The binder covers a mixed surface on its target, an anti-sigma factor antagonist from Streptomyces. One helical stretch of the target offers a hydrophobic patch with an arginine beside it, another offers small polar side chains, and the neighboring loops mix acidic residues with hydrophobic ones.

Target sequence: MTARQVGDAIVLALRGDLDLESIAPLAPAVGEAGRTVTGPVVVDLSGVDFADSTTVNVLLRARGELGARLRLAQPSAFVRRLFDVIGLEQALPVYETVEDALAVTGPAG

Starting design, a minibinder of 90 residues: SEEIKRELRKLRGQLHMPSVRELILFIMALLNTAFAAMDNMEPEIRREIRFLLEKAEEGYEKLEPKMDDFERNFAKRLIRSIKKVLEATQ

Structure prediction before any mutation:
Amino acid sequence: MTARQVGDAIVLALRGDLDLESIAPLAPAVGEAGRTVTGPVVVDLSGVDFADSTTVNVLLRARGELGARLRLAQPSAFVRRLFDVIGLEQALPVYETVEDALAVTGPAG
Amino acid sequence: SEEIKRELRKLRGQLHMPSVRELILFIMALLNTAFAAMDNMEPEIRREIRFLLEKAEEGYEKLEPKMDDFERNFAKRLIRSIKKVLEATQ
């Protein structure tokens, strides 16, 4: 997982498998990003090979805390299928690219 | 805790898993509940998680012929994660 600041936003790039053994850093990182900037916190999902309900739960809690500032972008084929199965896209808008997620001005949605 | 017990009671009411989607959602909720319980796994909670996992495995065997590769691998990996929680908290 890596973070980069882009203007008033932070992009968190996730990589590999997100499961009970690797999920621990995600919630703190999203929280820290939200406190570091005033703009969006974009989660780049392009490198995610696997995720489960522990990851989904962290993202949903982060959406509750950050509201429209939390944006998901670039879902991998795996993530796209997972979100389709559980119907997550209504709760958490997903952008095709990080650039799309960064381009949204003001409150998303 | 009482919240964990409440979630387990909800899952016990959902043992009629007629579709692959409902089975996957059930297993996902069970993993989330088991993960939440890891810090202080009570014997009653462990027994209930194990019972619900057995029911999920029965559902998996019944529904597996209707699954595609994604669903099969995902469900199996979640089941494995729940077993890891039970093993780590013995």
């Amino acid at each position: 997982m890596t973070a980069r600041q882009v203007g008033d936003a932070i992009v968190l790039a996730l990589r590999g498998d997100l499961d009970l053994e690797s999920i621990a850093p995600l919630a703190p990182a999203v929280g820290e990003a939200g406190r570091t900037v005033t703009g969006p916190v974009v989660v780049d999902l392009s490198g995610v090979d696997f995720a489960d309900s522990t990851t989904v739960n962290v993202l949903l809690r982060a959406r509750g805390e950050l509201g429209a500032r939390l944006r998901l972008a670039q879902p991998s084929a795996f993530v796209r299928r997972l979100f389709d199965v559980i119907g997550l896209e209504q709760a958490l808008p997903v952008y095709e690219t990080v650039e799309d997620a960064l381009a949204v001005t003001g409150p998303a949605g | 805790s009482e919240e964990i017990k409440r979630e387990l009671r909800k899952l016990r009411g959902q043992l009629h898993m007629p579709s692959v989607r409902e089975l996957i959602l059930f297993i996902m909720a069970l993993l989330n509940t088991a993960f939440a319980a890891m810090d202080n796994m009570e014997p009653e909670i462990r027994r209930e998680i194990r019972f619900l996992l057995e029911k999920a495995e029965e559902g998996y065997e019944k529904l597996e012929p209707k699954m595609d590769d994604f669903e099969r691998n995902f469900a199996k990996r979640l089941i494995r994660s729940i077993k890891k929680v039970l093993e780590a908290t013995q």

The binder meets this surface mainly with its second and fourth helices. Every structure here is a prediction, and every effect on binding comes from a calculation on the interface rather than an experiment. Each design is built on the running best and compared with it.

The model suggests that L25I+L78Y leaves affinity for the target far lower than before. In the starting design, L25 on the binder's second helix rests against target I86, and L78 on the fourth helix lies against target D52. With both swaps, the binder can no longer be placed reliably. Isoleucine branches closer to the backbone than leucine, and tyrosine is bulkier, so either could spoil the fit, but their effects cannot be separated.

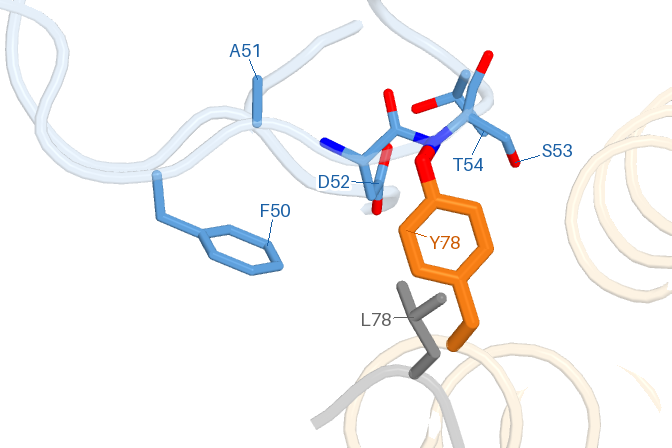
L78Y beside target F50, D52 and T54, with the old side chain in gray, the new one in orange and target residues in blue. In every panel, a dashed line is a polar contact in that particular model; the text counts only contacts that most of the models share.

R77V likely makes the binder much looser than the running best, which is still the starting design. From the fourth helix, R77 forms salt bridges with target D17 and D19 and leans on target F50. The valine variant has no trustworthy docked structure, plausibly because a short, neutral side chain supplies neither the reach nor the charge this acidic loop calls for.

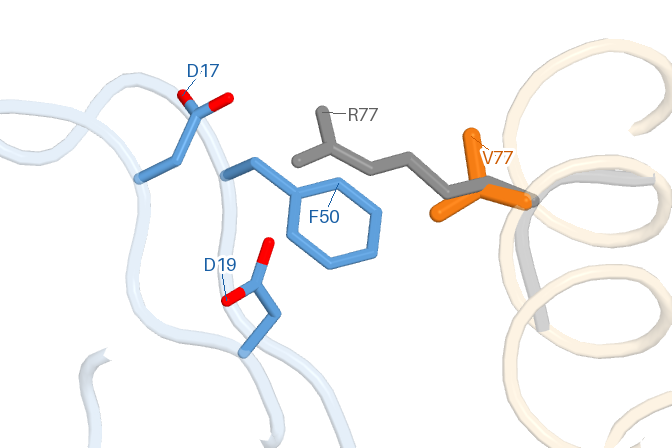
R77V laid onto the earlier design's pose, with target D17, D19 and F50.

Once E71D is introduced, predicted binding becomes much weaker. E71, on the binder's fourth helix, makes a salt bridge with target R81, and after the swap the binder's placement is uncertain. Aspartate keeps the charge but is one carbon shorter and less comfortable in a helix, so reach or local stability may be the problem.

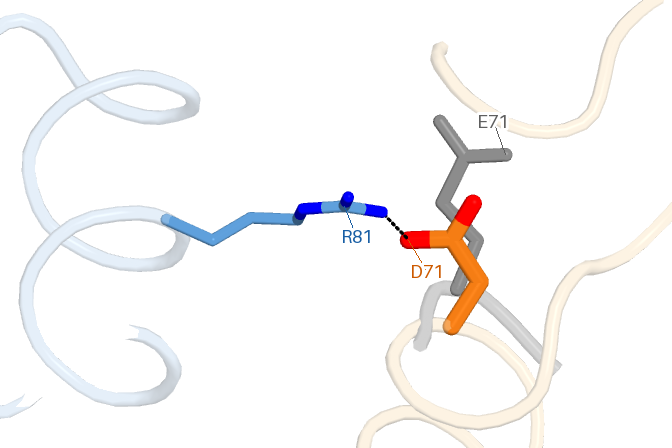
E71D next to target R81.

Set against the running best, N32A comes out better in the prediction. N32 on the second helix sits against target N57, whereas alanine only grazes target S53. The contacts alone do not explain the gain. Alanine favors helices, and it may also spare the cost of burying a polar amide without a good partner. N32A is carried forward.

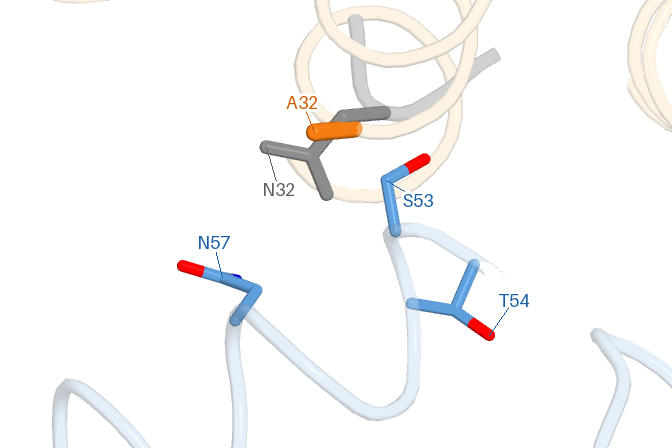
N32A with target S53, T54 and N57.

Introducing F70L is expected to lower binding sharply. The ring of F70, on the fourth helix, nestles against target F78 and R81, and with leucine the model settles on no convincing complex. Leucine is also hydrophobic, which suggests that this spot needs the size or flat face of the ring.

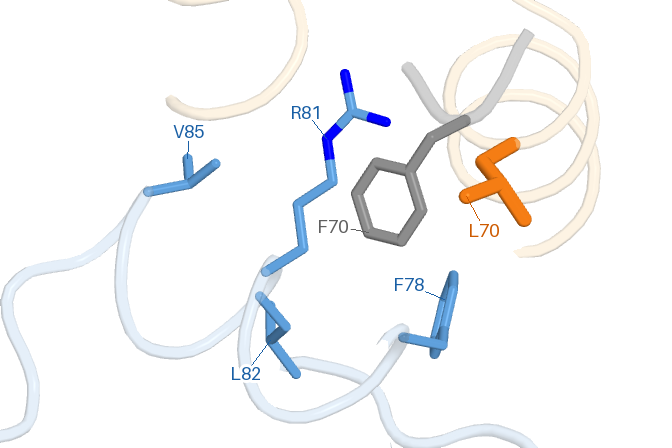
F70L among target F78, R81, L82 and V85.

According to the model, D68Q leaves affinity lower than before. D68 sits in a binder loop and pairs with the positive charge of target R81. Neutral glutamine hardly reaches that arginine, and the salt bridge from binder E71 to the same residue disappears too. The aspartate may therefore hold the arginine where both acids can use it.

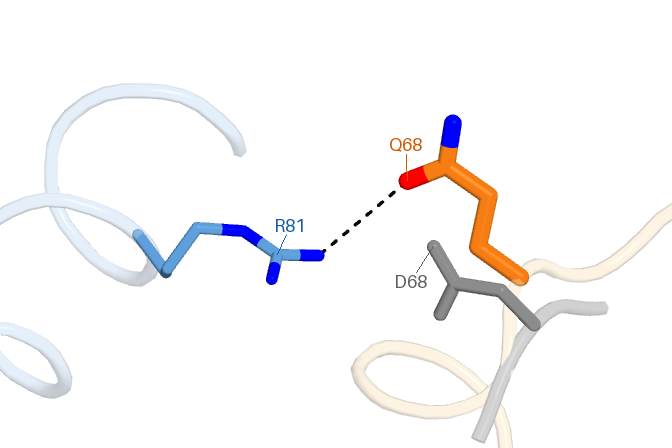
D68Q next to target R81.

L31H+K84Y likely gives a far looser binder than the running best. On the second helix, L31 lies against target D52 and T54; histidine keeps the first contact, loses the second and hydrogen-bonds to target S53. On the fourth helix, K84 touches target L20 and forms a salt bridge with target E21, while tyrosine finds no lasting partner. Binder F70 gains contact with target L82, but binder R77 loses its bridge to target D19, and binder L78 leaves target D52. Neither swap can be blamed alone, and a new hydrogen bond clearly does not guarantee a better design.

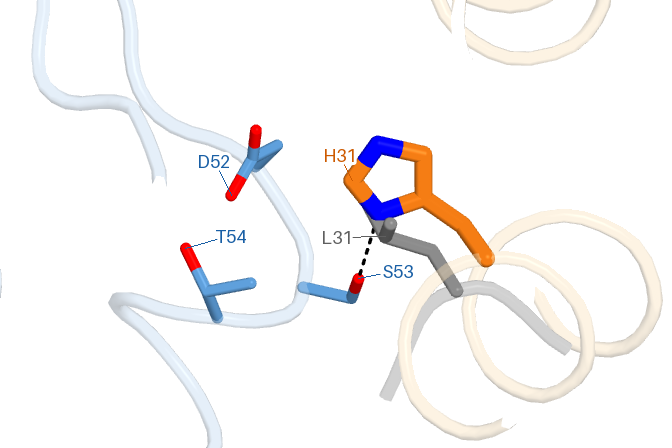
L31H with target D52, S53 and T54.

With R21Q in place, the modelled binder is neither appreciably tighter nor weaker. R21, on the second helix, donates a hydrogen bond to the backbone of target V85, and glutamine bonds to that backbone too. A backbone partner needs no opposite charge, which may be why a neutral amide serves. The running best keeps R21.

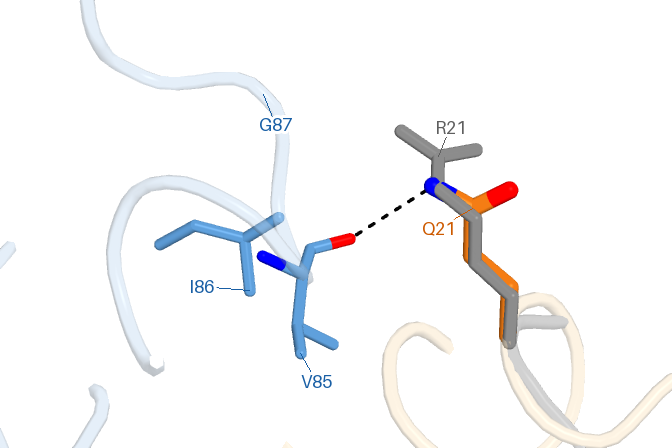
R21Q near target V85, I86 and G87.

Compared with the running best, F70Y is computed to be far worse. Tyrosine retains the ring that meets target F78 and R81, yet no dependable binding arrangement emerges. Its added hydroxyl may crowd the patch or be buried without a partner. Taken with F70L, this suggests that neither hydrophobicity nor an aromatic ring is sufficient here.

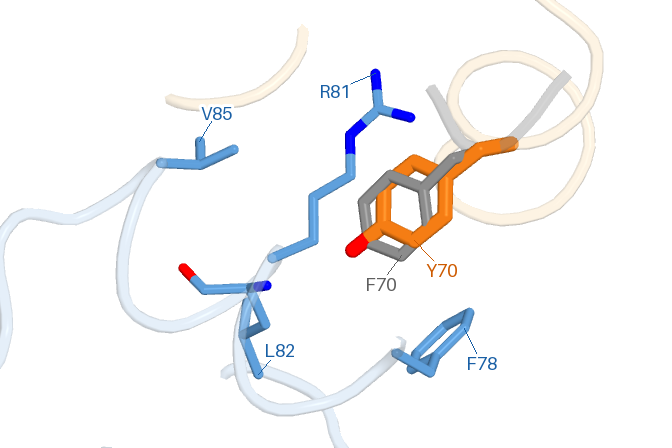
F70Y among target F78, R81, L82 and V85.

Introducing R21K is predicted to leave binding essentially intact. Lysine gives up the hydrogen bond to the backbone of target V85 and merely brushes that residue. Since glutamine drops the charge and lysine drops the bond, each at little cost, neither feature seems essential. Again the running best is unchanged.

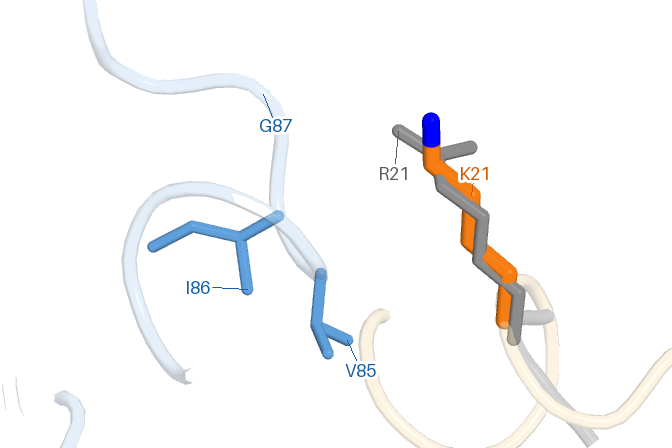
R21K near target V85, I86 and G87.

The model indicates that R77V, now made in the design carrying N32A, leaves affinity far lower. The arginine again bridges to target D17 and D19 and lies against target F50, and without it the binder again has no well-defined position. The gain on the second helix apparently cannot cover this loss on the fourth.

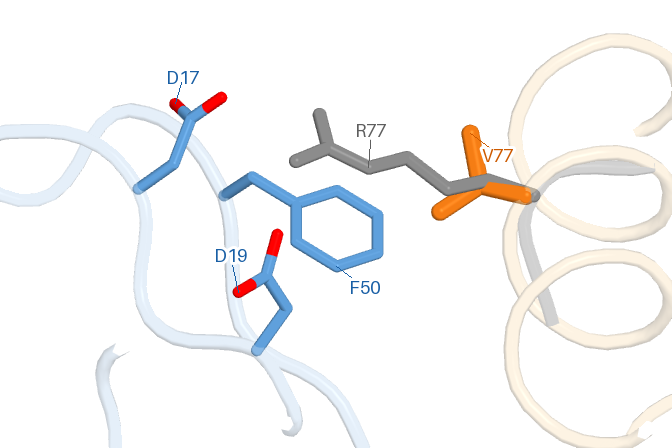
R77V superimposed on the earlier design's pose, beside target D17, D19 and F50.

S19T+F74Y likely makes the binder tighter than the running best. Binder position 19 is in a loop and has no persistent contact with the target as either residue. F74, on the fourth helix, sits among target F50, D52, F78 and L82. Tyrosine keeps the hydrophobic neighbors, gives up the aspartate and adds a hydrogen bond to the backbone of target A51. Elsewhere, target L82 gains contact with binder F70 and loses it with binder M28, and binder K84 loses its salt bridge to target E21. The new hydrogen bond is an attractive explanation, although neither swap is tested alone. Both are carried forward.

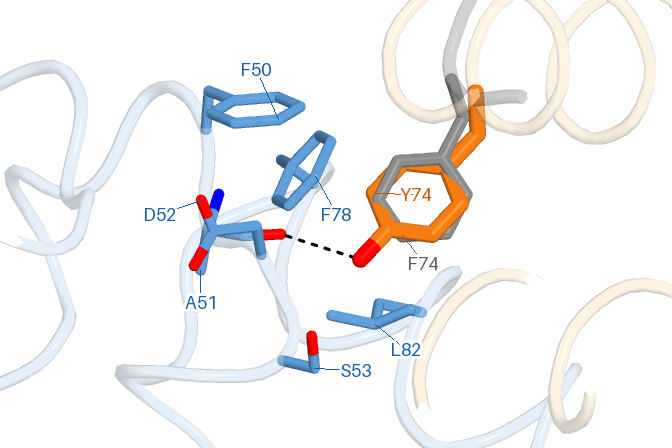
F74Y with target F50, A51, D52, F78 and L82.

Once F70I is made, the binder is expected to become much weaker. In the running best, F70 contacts target F78, R81, L82 and V85, while the isoleucine variant cannot be docked with any certainty. A smaller, branched side chain probably cannot span that patch. Along with leucine and tyrosine, it points to a close match between this site and phenylalanine.

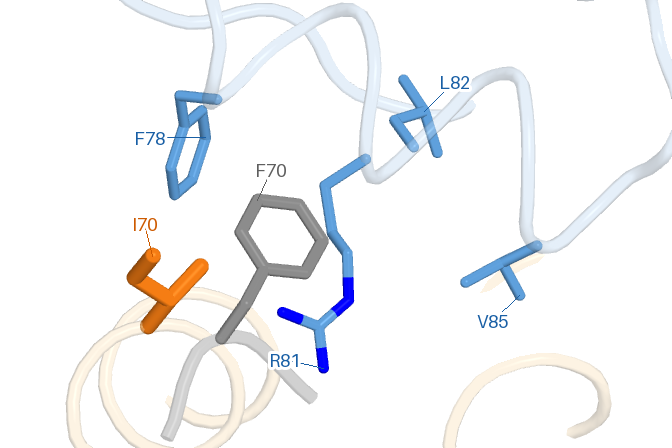
F70I among target F78, R81, L82 and V85.

Next to the running best, Y74V ranks far worse in the calculation. Y74 lies against target F50, F78 and L82 and bonds to the backbone of target A51. Valine has neither ring nor hydroxyl, and the resulting complex is too uncertain to read. The swap presumably leaves a hollow between the target's loop and its hydrophobic helix.

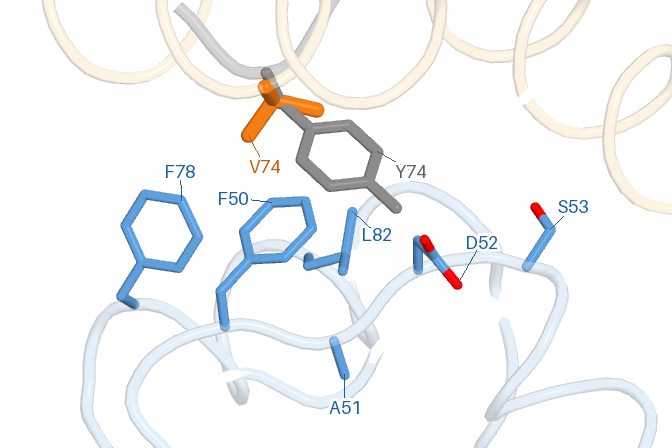
Y74V with target F50, A51, F78 and L82.

Introducing F35Y is predicted to raise binding. On the second helix, F35 rests on target L20 and T54, and tyrosine keeps the same partners, so the contacts do not account for the improvement. Perhaps the hydroxyl suits a partly polar setting while the ring preserves the packing. F35Y joins the running best.

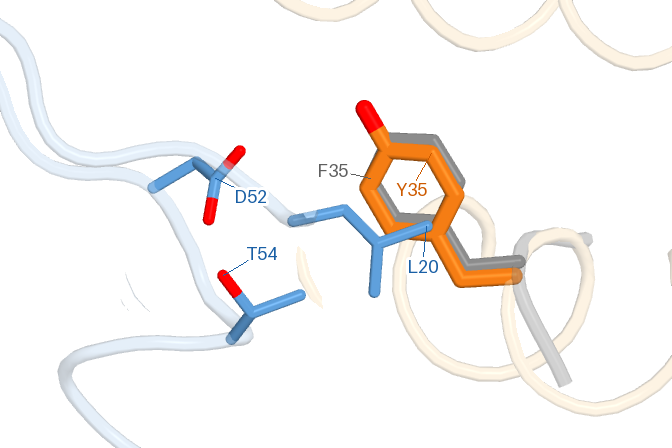
F35Y near target L20, D52 and T54.

The model suggests that Y35E leaves affinity far lower than before. Glutamate still touches target L20 and replaces the packing against target T54 with a hydrogen bond, but it brings a negative charge close to target D52. Binder L31 also loses contact with that aspartate. Repulsion and the missing ring probably outweigh the new bond, and Y35 stays.

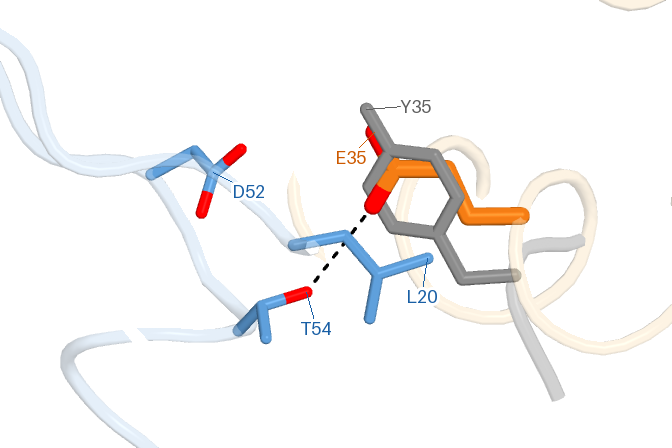
Y35E near target L20, D52 and T54.

The best design overall carries S19T+N32A+F35Y+F74Y. It is predicted to bind far better than the starting design, and its interface is modelled with confidence.

Final sequence: SEEIKRELRKLRGQLHMPTVRELILFIMALLATAYAAMDNMEPEIRREIRFLLEKAEEGYEKLEPKMDDFERNYAKRLIRSIKKVLEATQ

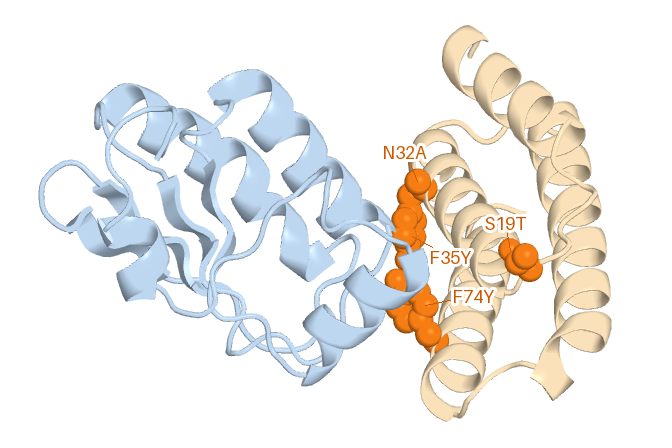
The whole final complex, with the target in pale blue, the binder in pale orange and the side chains that differ from the start as orange spheres.

For this target, the predictions favor a fourth helix that brings aromatic rings to the hydrophobic patch. Binder position 70 does best with phenylalanine against target F78, R81, L82 and V85. Position 74 needs a large ring, and the best design uses a tyrosine that also reaches the backbone of target A51. Complementary charges flank these rings: binder R77 faces target D17, and binder D68 faces target R81. Binder E71 is also worth keeping, although its salt bridge is not among the final contacts.

On the second helix, the predictions favor a small alanine at 32 and a tyrosine at 35, alongside the hydrophobic contacts of binder I24, L25, M28 and L31. Position 21 is forgiving, accepting arginine, glutamine or lysine. The changes to avoid are replacing the rings at 70 or 74 with aliphatic side chains, adding a hydroxyl at 70, shortening or neutralizing the charged partners of target D17 and R81, and placing an acid at 35, close to target D52.